How does a small protein grip a surface where oily side chains lie among polar and charged groups? Covering the oily parts is favorable, but any polar group stripped of water needs a new partner. That is the problem posed by this site, a patch of strands and loops on an acyl-CoA thioester hydrolase from Spirochaetota. All structures and effects here are computed, by comparing predicted interfaces, and none is measured.

The target: MKCSSFLTVRSYECDSYSHVNNAVYLNYLEFARMDYLNQIGFPYNDVVKAGYFLYVTHVDIHYKASAFLNDKIIIETTPVKLGAVSGTLHQIIRKEDGTVCAEADVTWASVKNGGIPAKLPKEFLVEGLKP

The starting binder, which is the current lead until an edit improves on it: SSPEARGILREMMREVVKKGVDDVVVMEEETEFKVWLVNAKRGEQLLVRLPKTQDNRELTEDLHREFDEYMQ

Predicted starting complex, target first:
């Protein structure tokens, strides 16, 4: 299920030349992934209580255009792979006018305490996680 | 990629096919990559620890691509 998240660029996200610092795009992606989990009804608190968490294992990001103070940002998050203990989200950061600022593939794994990969219980595999 | 990296990737994929693996997880840690193989019946197995070099980073990315193709 494709989800959209929204923010407006703030001054402290920009470097001295007024464009968004490249590292800040990773923060935008994380915000959007948490918003995506909320939008699809992923029961994060119950998952944590059961002893699981989702760990990001890889980010492949491409920076394509600058964003600036007060730009309105749309972040699209799409599940593109779901494995037994992992998945991949495709995320696109756009300006309101459609300009692509960054594009990324973010791979996550479900892990138990101690960092060992483990299958999420079936009841947590909500439809929105599937490509 | 180097002949050595292609050889290592080939051996990893042989283990994936041989063991009937359902998922592959690469965990990046401070000094190494850990490559985990996951099977629905047998659980998880740490296949290898790889030093964090650019060649090994590319190797882990190639492994994911090969595994995705295998699982199609």
């Amino acid at each position: 299920m494709k989800c959209s998240s929204f923010l407006t660029v703030r001054s402290y996200e920009c470097d001295s030349y007024s464009h968004v610092n490249n590292a800040v795009y990773l923060n935008y992606l994380e915000f959007a992934r948490m918003d995506y989990l909320n939008q699809i009804g992923f029961p994060y608190n119950d998952v944590v209580k059961a002893g699981y968490f989702l760990y990001v294992t890889h980010v492949d990001i491409h920076y394509k255009a600058s964003a600036f103070l007060n730009d309105k940002i749309i972040i699209e998050t799409t599940p593109v792979k779901l494995g037994a203990v992992s998945g991949t989200l495709h995320q696109i950061i756009r300006k309101e006018d459609g300009t692509v600022c960054a594009e990324a593939d973010v791979t996550w794994a479900s892990v138990k305490n101690g960092g060992i990969p483990a299958k999420l219980p079936k009841e947590f595999l909500v439809e929105g996680l599937k490509p | 990629s180097s002949p050595e990296a292609r050889g290592i990737l080939r051996e990893m994929m042989r283990e994936v096919v041989k063991k009937g693996v359902d998922d592959v997880v690469v965990m990046e840690e401070e000094t190494e990559f850990k490559v985990w193989l996951v099977n629905a019946k047998r659980g998880e197995q740490l296949l290898v620890r790889l030093p964090k070099t650019q060649d090994n980073r590319e190797l882990t990315e190639d492994l994911h691509r090969e595994f995705d193709e295998y699982m199609q």

## Trial 1: position 67

Does F67->R help or harm the binder's predicted binding? It helps, and the edit is carried forward. F67, in the binder's second helix, has no steady contact, whereas arginine hydrogen-bonds to the target's S86. Elsewhere, the binder's E28 gains a backbone hydrogen bond to target Y55, E44 reaches target P117, and E61 switches from packing against target H58 to hydrogen-bonding with it. The binder's D68 loses its salt bridge to target K81. With so much shifting, the gain cannot be pinned on arginine's own bond.

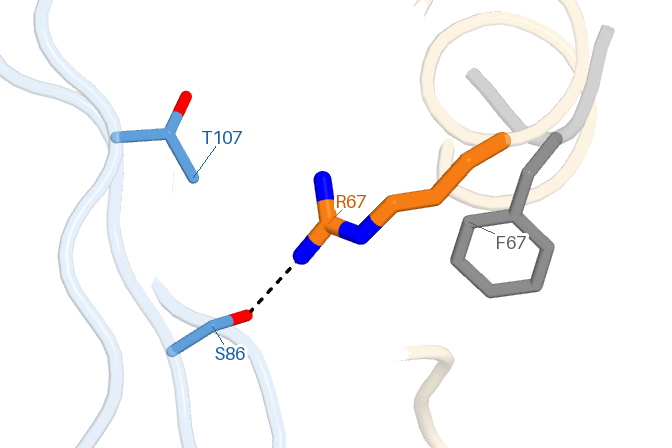
F67->R near the target's S86 and T107, with the old binder laid onto the new pose, the old side chain gray, the new one orange and target residues blue. Only one of the repeated predictions is pictured each time, with dashes for its possible hydrogen bonds; the text counts only contacts that most of the models share.

## Trial 2: position 36

How does W36->Q alter the way the binder recognises the target? Predicted recognition worsens sharply, and the edit is dropped. W36, on the binder's second strand, lies against the target's I116 and P117; with glutamine, no reliable complex emerges. A smaller, polar side chain probably cannot replace the broad ring covering these nonpolar residues.

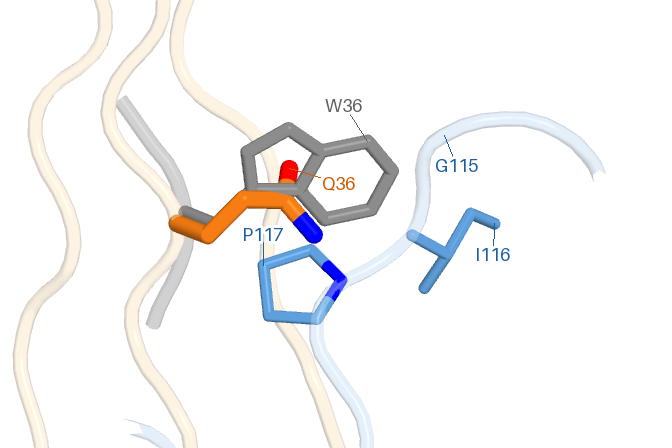
W36->Q beside the target's G115, I116 and P117.

## Trial 3: position 67

Is the R67->N variant an improvement over the current lead? No, it is a predicted step backward, so arginine stays. The hydrogen bond to the target's S86 gives way to a glancing contact with its K81, and the binder's E28 loses its backbone bond to target Y55. Asparagine may be too short to reach S86, though that need not be the whole cause.

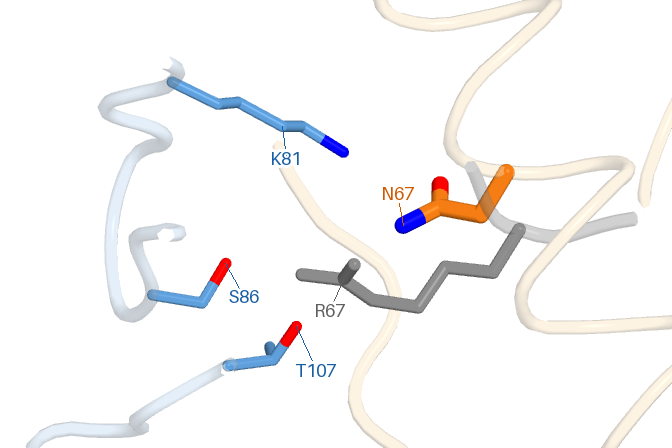
R67->N with the target's K81, S86 and T107.

## Trial 4: position 23

Does D23->L help or harm binding? It is predicted to do great harm and is rejected. D23, on the binder's first strand, hydrogen-bonds to the backbone of the target's A84, V85 and S86 and to the S86 side chain, while resting against V85. The leucine variant cannot be placed with confidence. Leucine has a similar shape but no oxygens on its side chain, so it likely leaves those target groups without a partner.

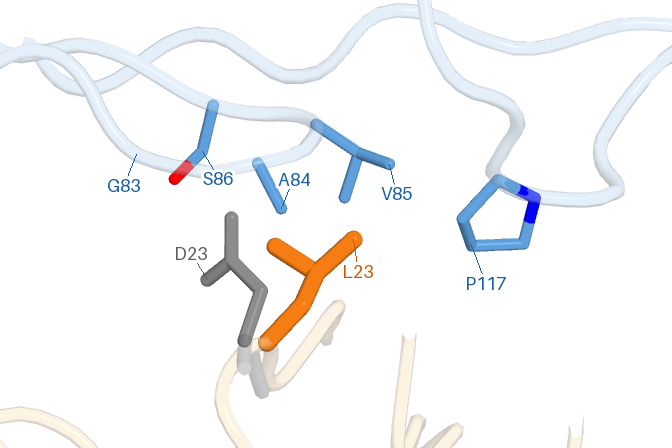
D23->L near the target's G83, A84, V85 and S86, with the variant laid onto the earlier pose.

## Trial 5: position 27

What does M27->Q do to recognition of the target? Recognition becomes much worse in the prediction, so methionine stays. M27, on the binder's first strand, nestles against the target's Y55 and V111, while the glutamine variant has no dependable binding mode. The side chains are similar in length, which suggests that a polar amide is unwelcome against this nonpolar patch.

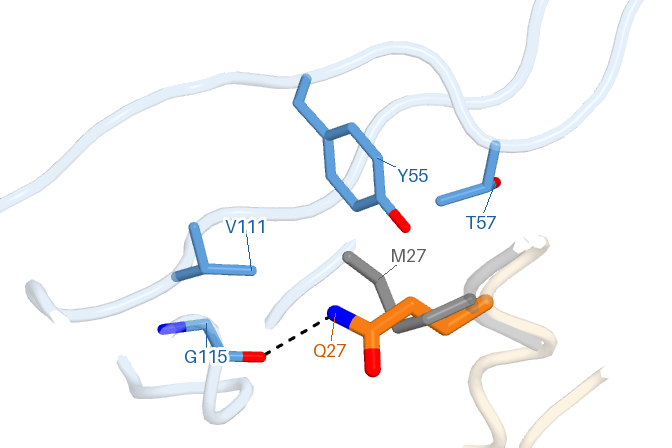
M27->Q among the target's Y55, T57, V111 and G115.

## Trial 6: position 44

Does the E44->M variant improve on the current lead? No, it is computed to bind less well and is set aside. E44, on the binder's third strand, leans on the target's I116 and P117, whereas methionine keeps only P117. Losing I116 may explain the cost: a greasier side chain does not necessarily cover more of a greasy surface.

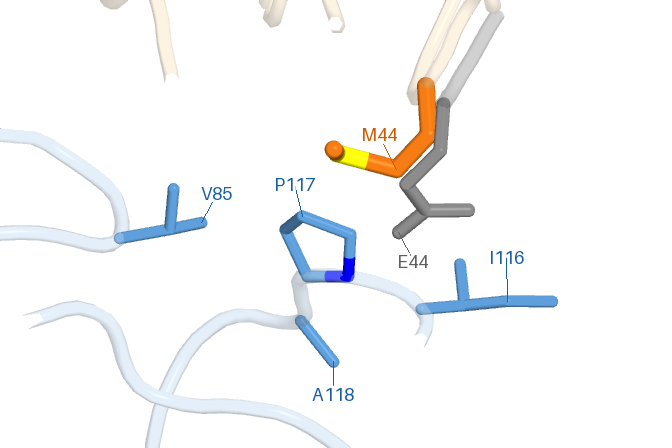
E44->M near the target's V85, I116, P117 and A118.

## Trial 7: position 64

Is H64->L helpful or harmful to binding? It is very harmful in this prediction, and histidine remains. H64, in the binder's second helix, sits against the target's H58; with leucine, the placement of the whole binder becomes uncertain. That contact alone does little to explain so large an effect.

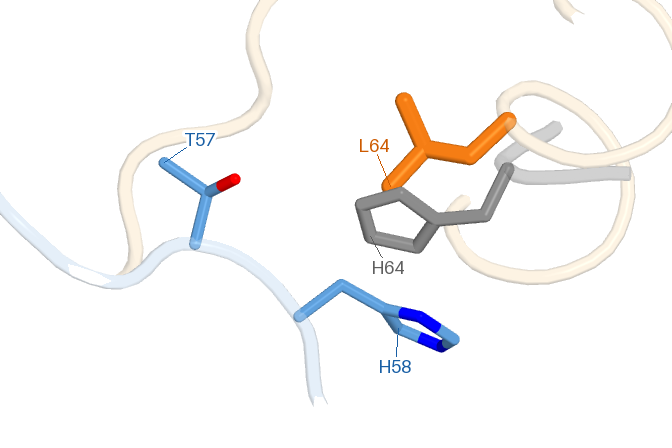
H64->L near the target's T57 and H58, with the variant laid onto the earlier pose.

## Trial 8: position 45

How does Q45->V change recognition? Predicted recognition improves, and this variant becomes the current lead. Q45, on the binder's third strand, makes no lasting contact, but valine packs against the target's I116. Valine suits both a strand and a nonpolar neighbor, which plausibly accounts for the gain.

Other contacts move too. The binder's M27 trades target V111 for P117, its A40 meets target K119, and its D68 settles against target K81. Meanwhile the binder's E44 lets go of target I116, and its E28 loses the backbone bond to target Y55.

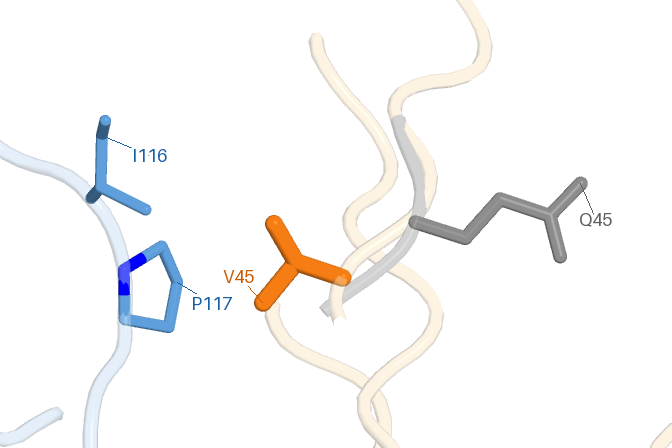
Q45->V beside the target's I116 and P117.

## Trial 9: position 22

Is the D22->I variant better than the current lead? No, predicted binding slips, and the edit is not kept. D22, on the binder's first strand, only grazes the target's A84. Isoleucine packs against it, and the binder's R67 gains a hydrogen bond to target T88, but the binder's V45 comes away from target I116. The new contacts apparently do not repay that loss.

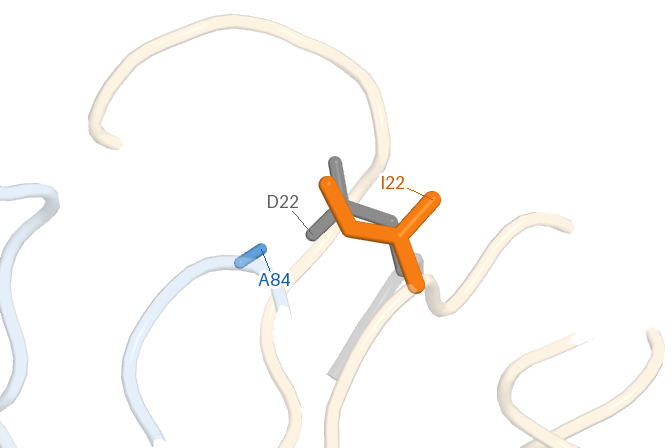
D22->I next to the target's A84.

## Trial 10: position 64

Does H64->L help or harm now that the binder carries V45? Neither, really: predicted binding is about the same, and the current lead stands. Leucine gives up histidine's contact with the target's H58 and finds no steady replacement, while the binder's E61 loses its hydrogen bond to H58. These contacts seem dispensable here. Perhaps V45 steadies the complex enough to tolerate an edit that was so costly in trial 7.

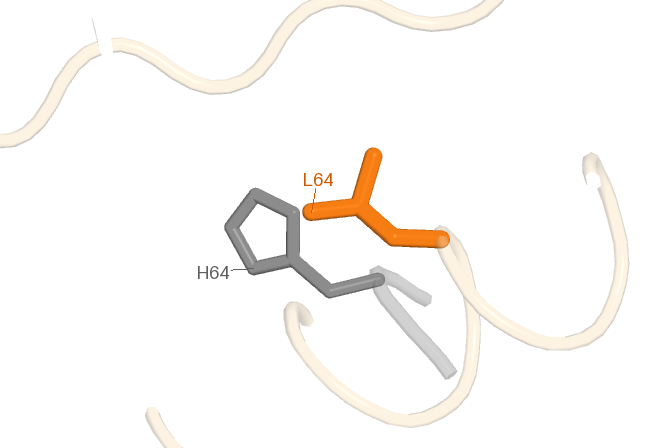
H64->L, with the old binder laid onto the new pose and no target residue close enough to be drawn.

## Trial 11: position 40

How does A40->R affect the way the binder recognises its target? Modelled recognition deteriorates badly, so alanine stays. A40, in a binder loop, tucks against the target's K119, and the arginine variant finds no convincing fit. A long, positive side chain beside a lysine could bring both crowding and repulsion.

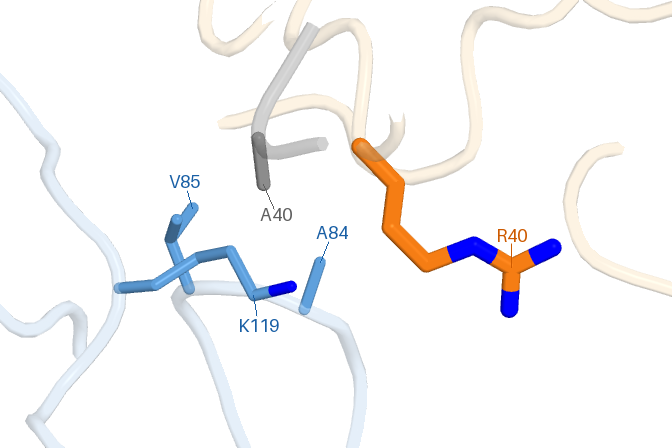
A40->R near the target's A84, V85 and K119.

## Trial 12: position 25

Is the V25->A variant an advance on the current lead? No, it is a large predicted step backward and is discarded. V25, on the binder's first strand, fits against the target's A109 and P117, which alanine scarcely reaches. Trimming the side chain probably leaves a gap between closely matched nonpolar surfaces.

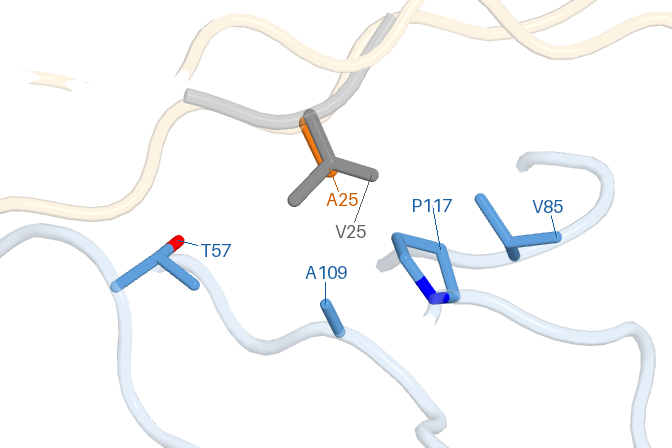
V25->A among the target's T57, V85, A109 and P117.

## Trial 13: position 27

Does M27->A strengthen or weaken binding? It weakens predicted binding and is not adopted. The binder's M27 now rests on the target's Y55 and P117, while alanine holds no steady contact. The binder's V38 picks up target P117, apparently without making up the difference. Together with the glutamine result, this suggests the position needs both reach and nonpolar character.

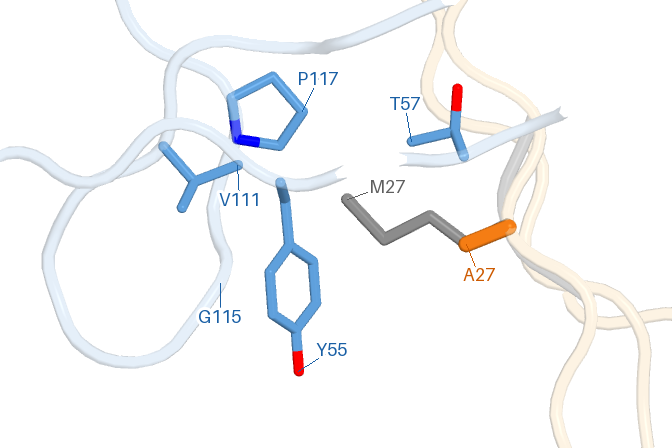
M27->A with the target's Y55, T57, V111 and P117.

## Trial 14: position 25

What happens to recognition with V25->Y? It is predicted to worsen greatly, so valine stays. The binder's V25 packs against the target's A109 and P117, but with tyrosine no trustworthy complex forms. The ring is probably too bulky for this space. Since alanine also fares badly, the position seems to call for a close match in size.

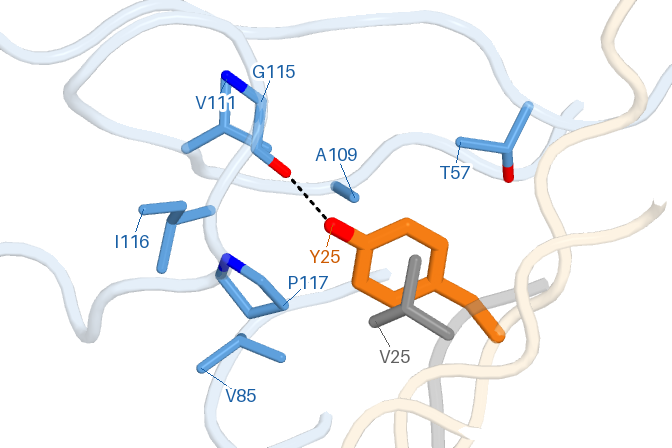
V25->Y among the target's V85, A109, V111, I116 and P117.

## Trial 15: position 23

Does the D23->M variant outdo the current lead? No, it falls far behind in predicted binding and is dropped. The binder's aspartate hydrogen-bonds along the target's A84, V85 and S86 and packs against A84 and V85; methionine leaves the binding mode unresolved. Its flexibility is evidently no substitute for a carboxylate that can accept hydrogen bonds from the backbone.

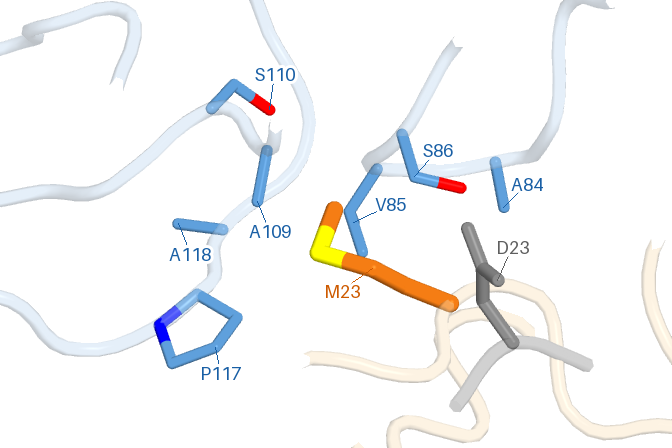
D23->M near the target's A84, V85, S86 and A109, with the variant laid onto the earlier pose.

## Trial 16: position 23

Does D23->F help or harm binding? The prediction is severe harm, and aspartate is retained. Phenylalanine cannot reproduce the hydrogen bonds to the target's A84, V85 and S86, and the binder again lacks a credible placement. Branched, flexible and aromatic replacements all fare badly, pointing to the lost polar bonds as the common cause.

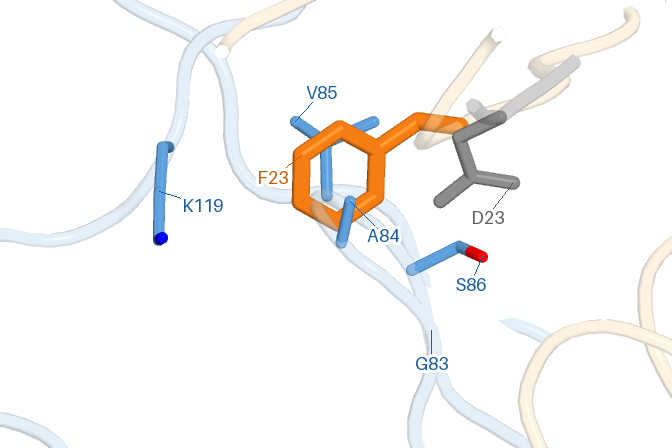
D23->F near the target's G83, A84, V85 and S86, with the variant laid onto the earlier pose.

## Trial 17: position 67

How does R67->F alter recognition? Predicted recognition improves greatly, and the edit is kept. In the current lead, the binder's R67 merely brushes the target's K81, G83 and S86, and the restored phenylalanine has no steady contact. The binder's E61 and H64 also part from target H58, and its D68 stops packing against target K81.

These losses do not explain the gain. Arginine no longer makes the hydrogen bond it had in trial 1, and phenylalanine may suit the binder's own fold once V45 is present, but that is conjecture.

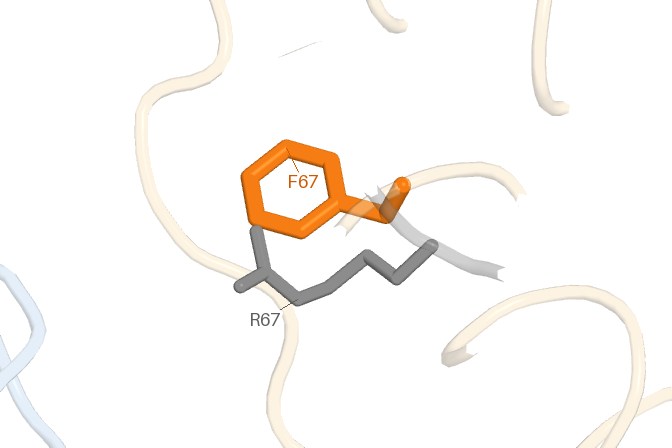
R67->F, with the old binder laid onto the new pose and no target residue close enough to be drawn.

## What the target wants

The best design overall comes from trial 17: SSPEARGILREMMREVVKKGVDDVVVMEEETEFKVWLVNAKRGEVLLVRLPKTQDNRELTEDLHREFDEYMQ

It differs from the start only by Q45->V, yet its predicted binding is far better and its interface is modelled with confidence.

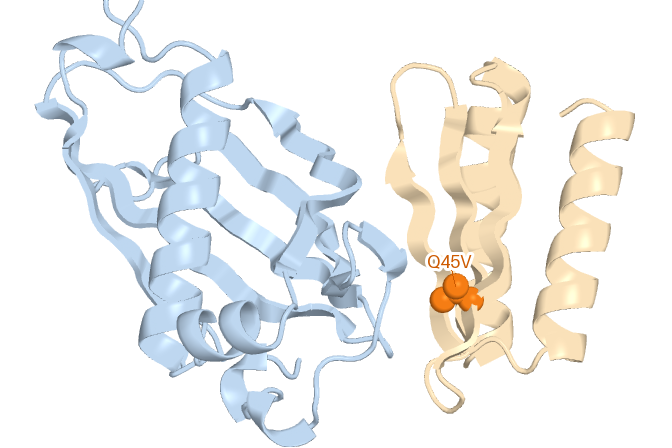
The whole final complex, with the target pale blue, the binder pale orange and the side chain that differs from the start shown as orange spheres.

So what should a binder offer this site? The predictions favor a polar anchor beside a well-fitted nonpolar surface. The anchor is the binder's D23, hydrogen-bonded to the target's backbone from A84 to S86 and to the S86 side chain. The surface consists of a medium-sized V25 against target A109 and P117, a long M27 against target Y55 and P117, a broad W36 over target I116 and P117, and a compact V45 on target I116. A small A40 suits the spot beside target K119. The binder's V38 on target V85 and its D68 salt bridge to target K81 complete the interface, though neither position is tested.

What should it avoid? The predictions disfavor nonpolar replacements at binder position 23, glutamine at 27 or 36, alanine at 25 or 27, tyrosine at 25 and arginine at 40. Added greasiness at 22 or 44 does not pay either. At 64 and 67 the computed effect depends on the rest of the binder, so choices there are worth retesting whenever another position changes.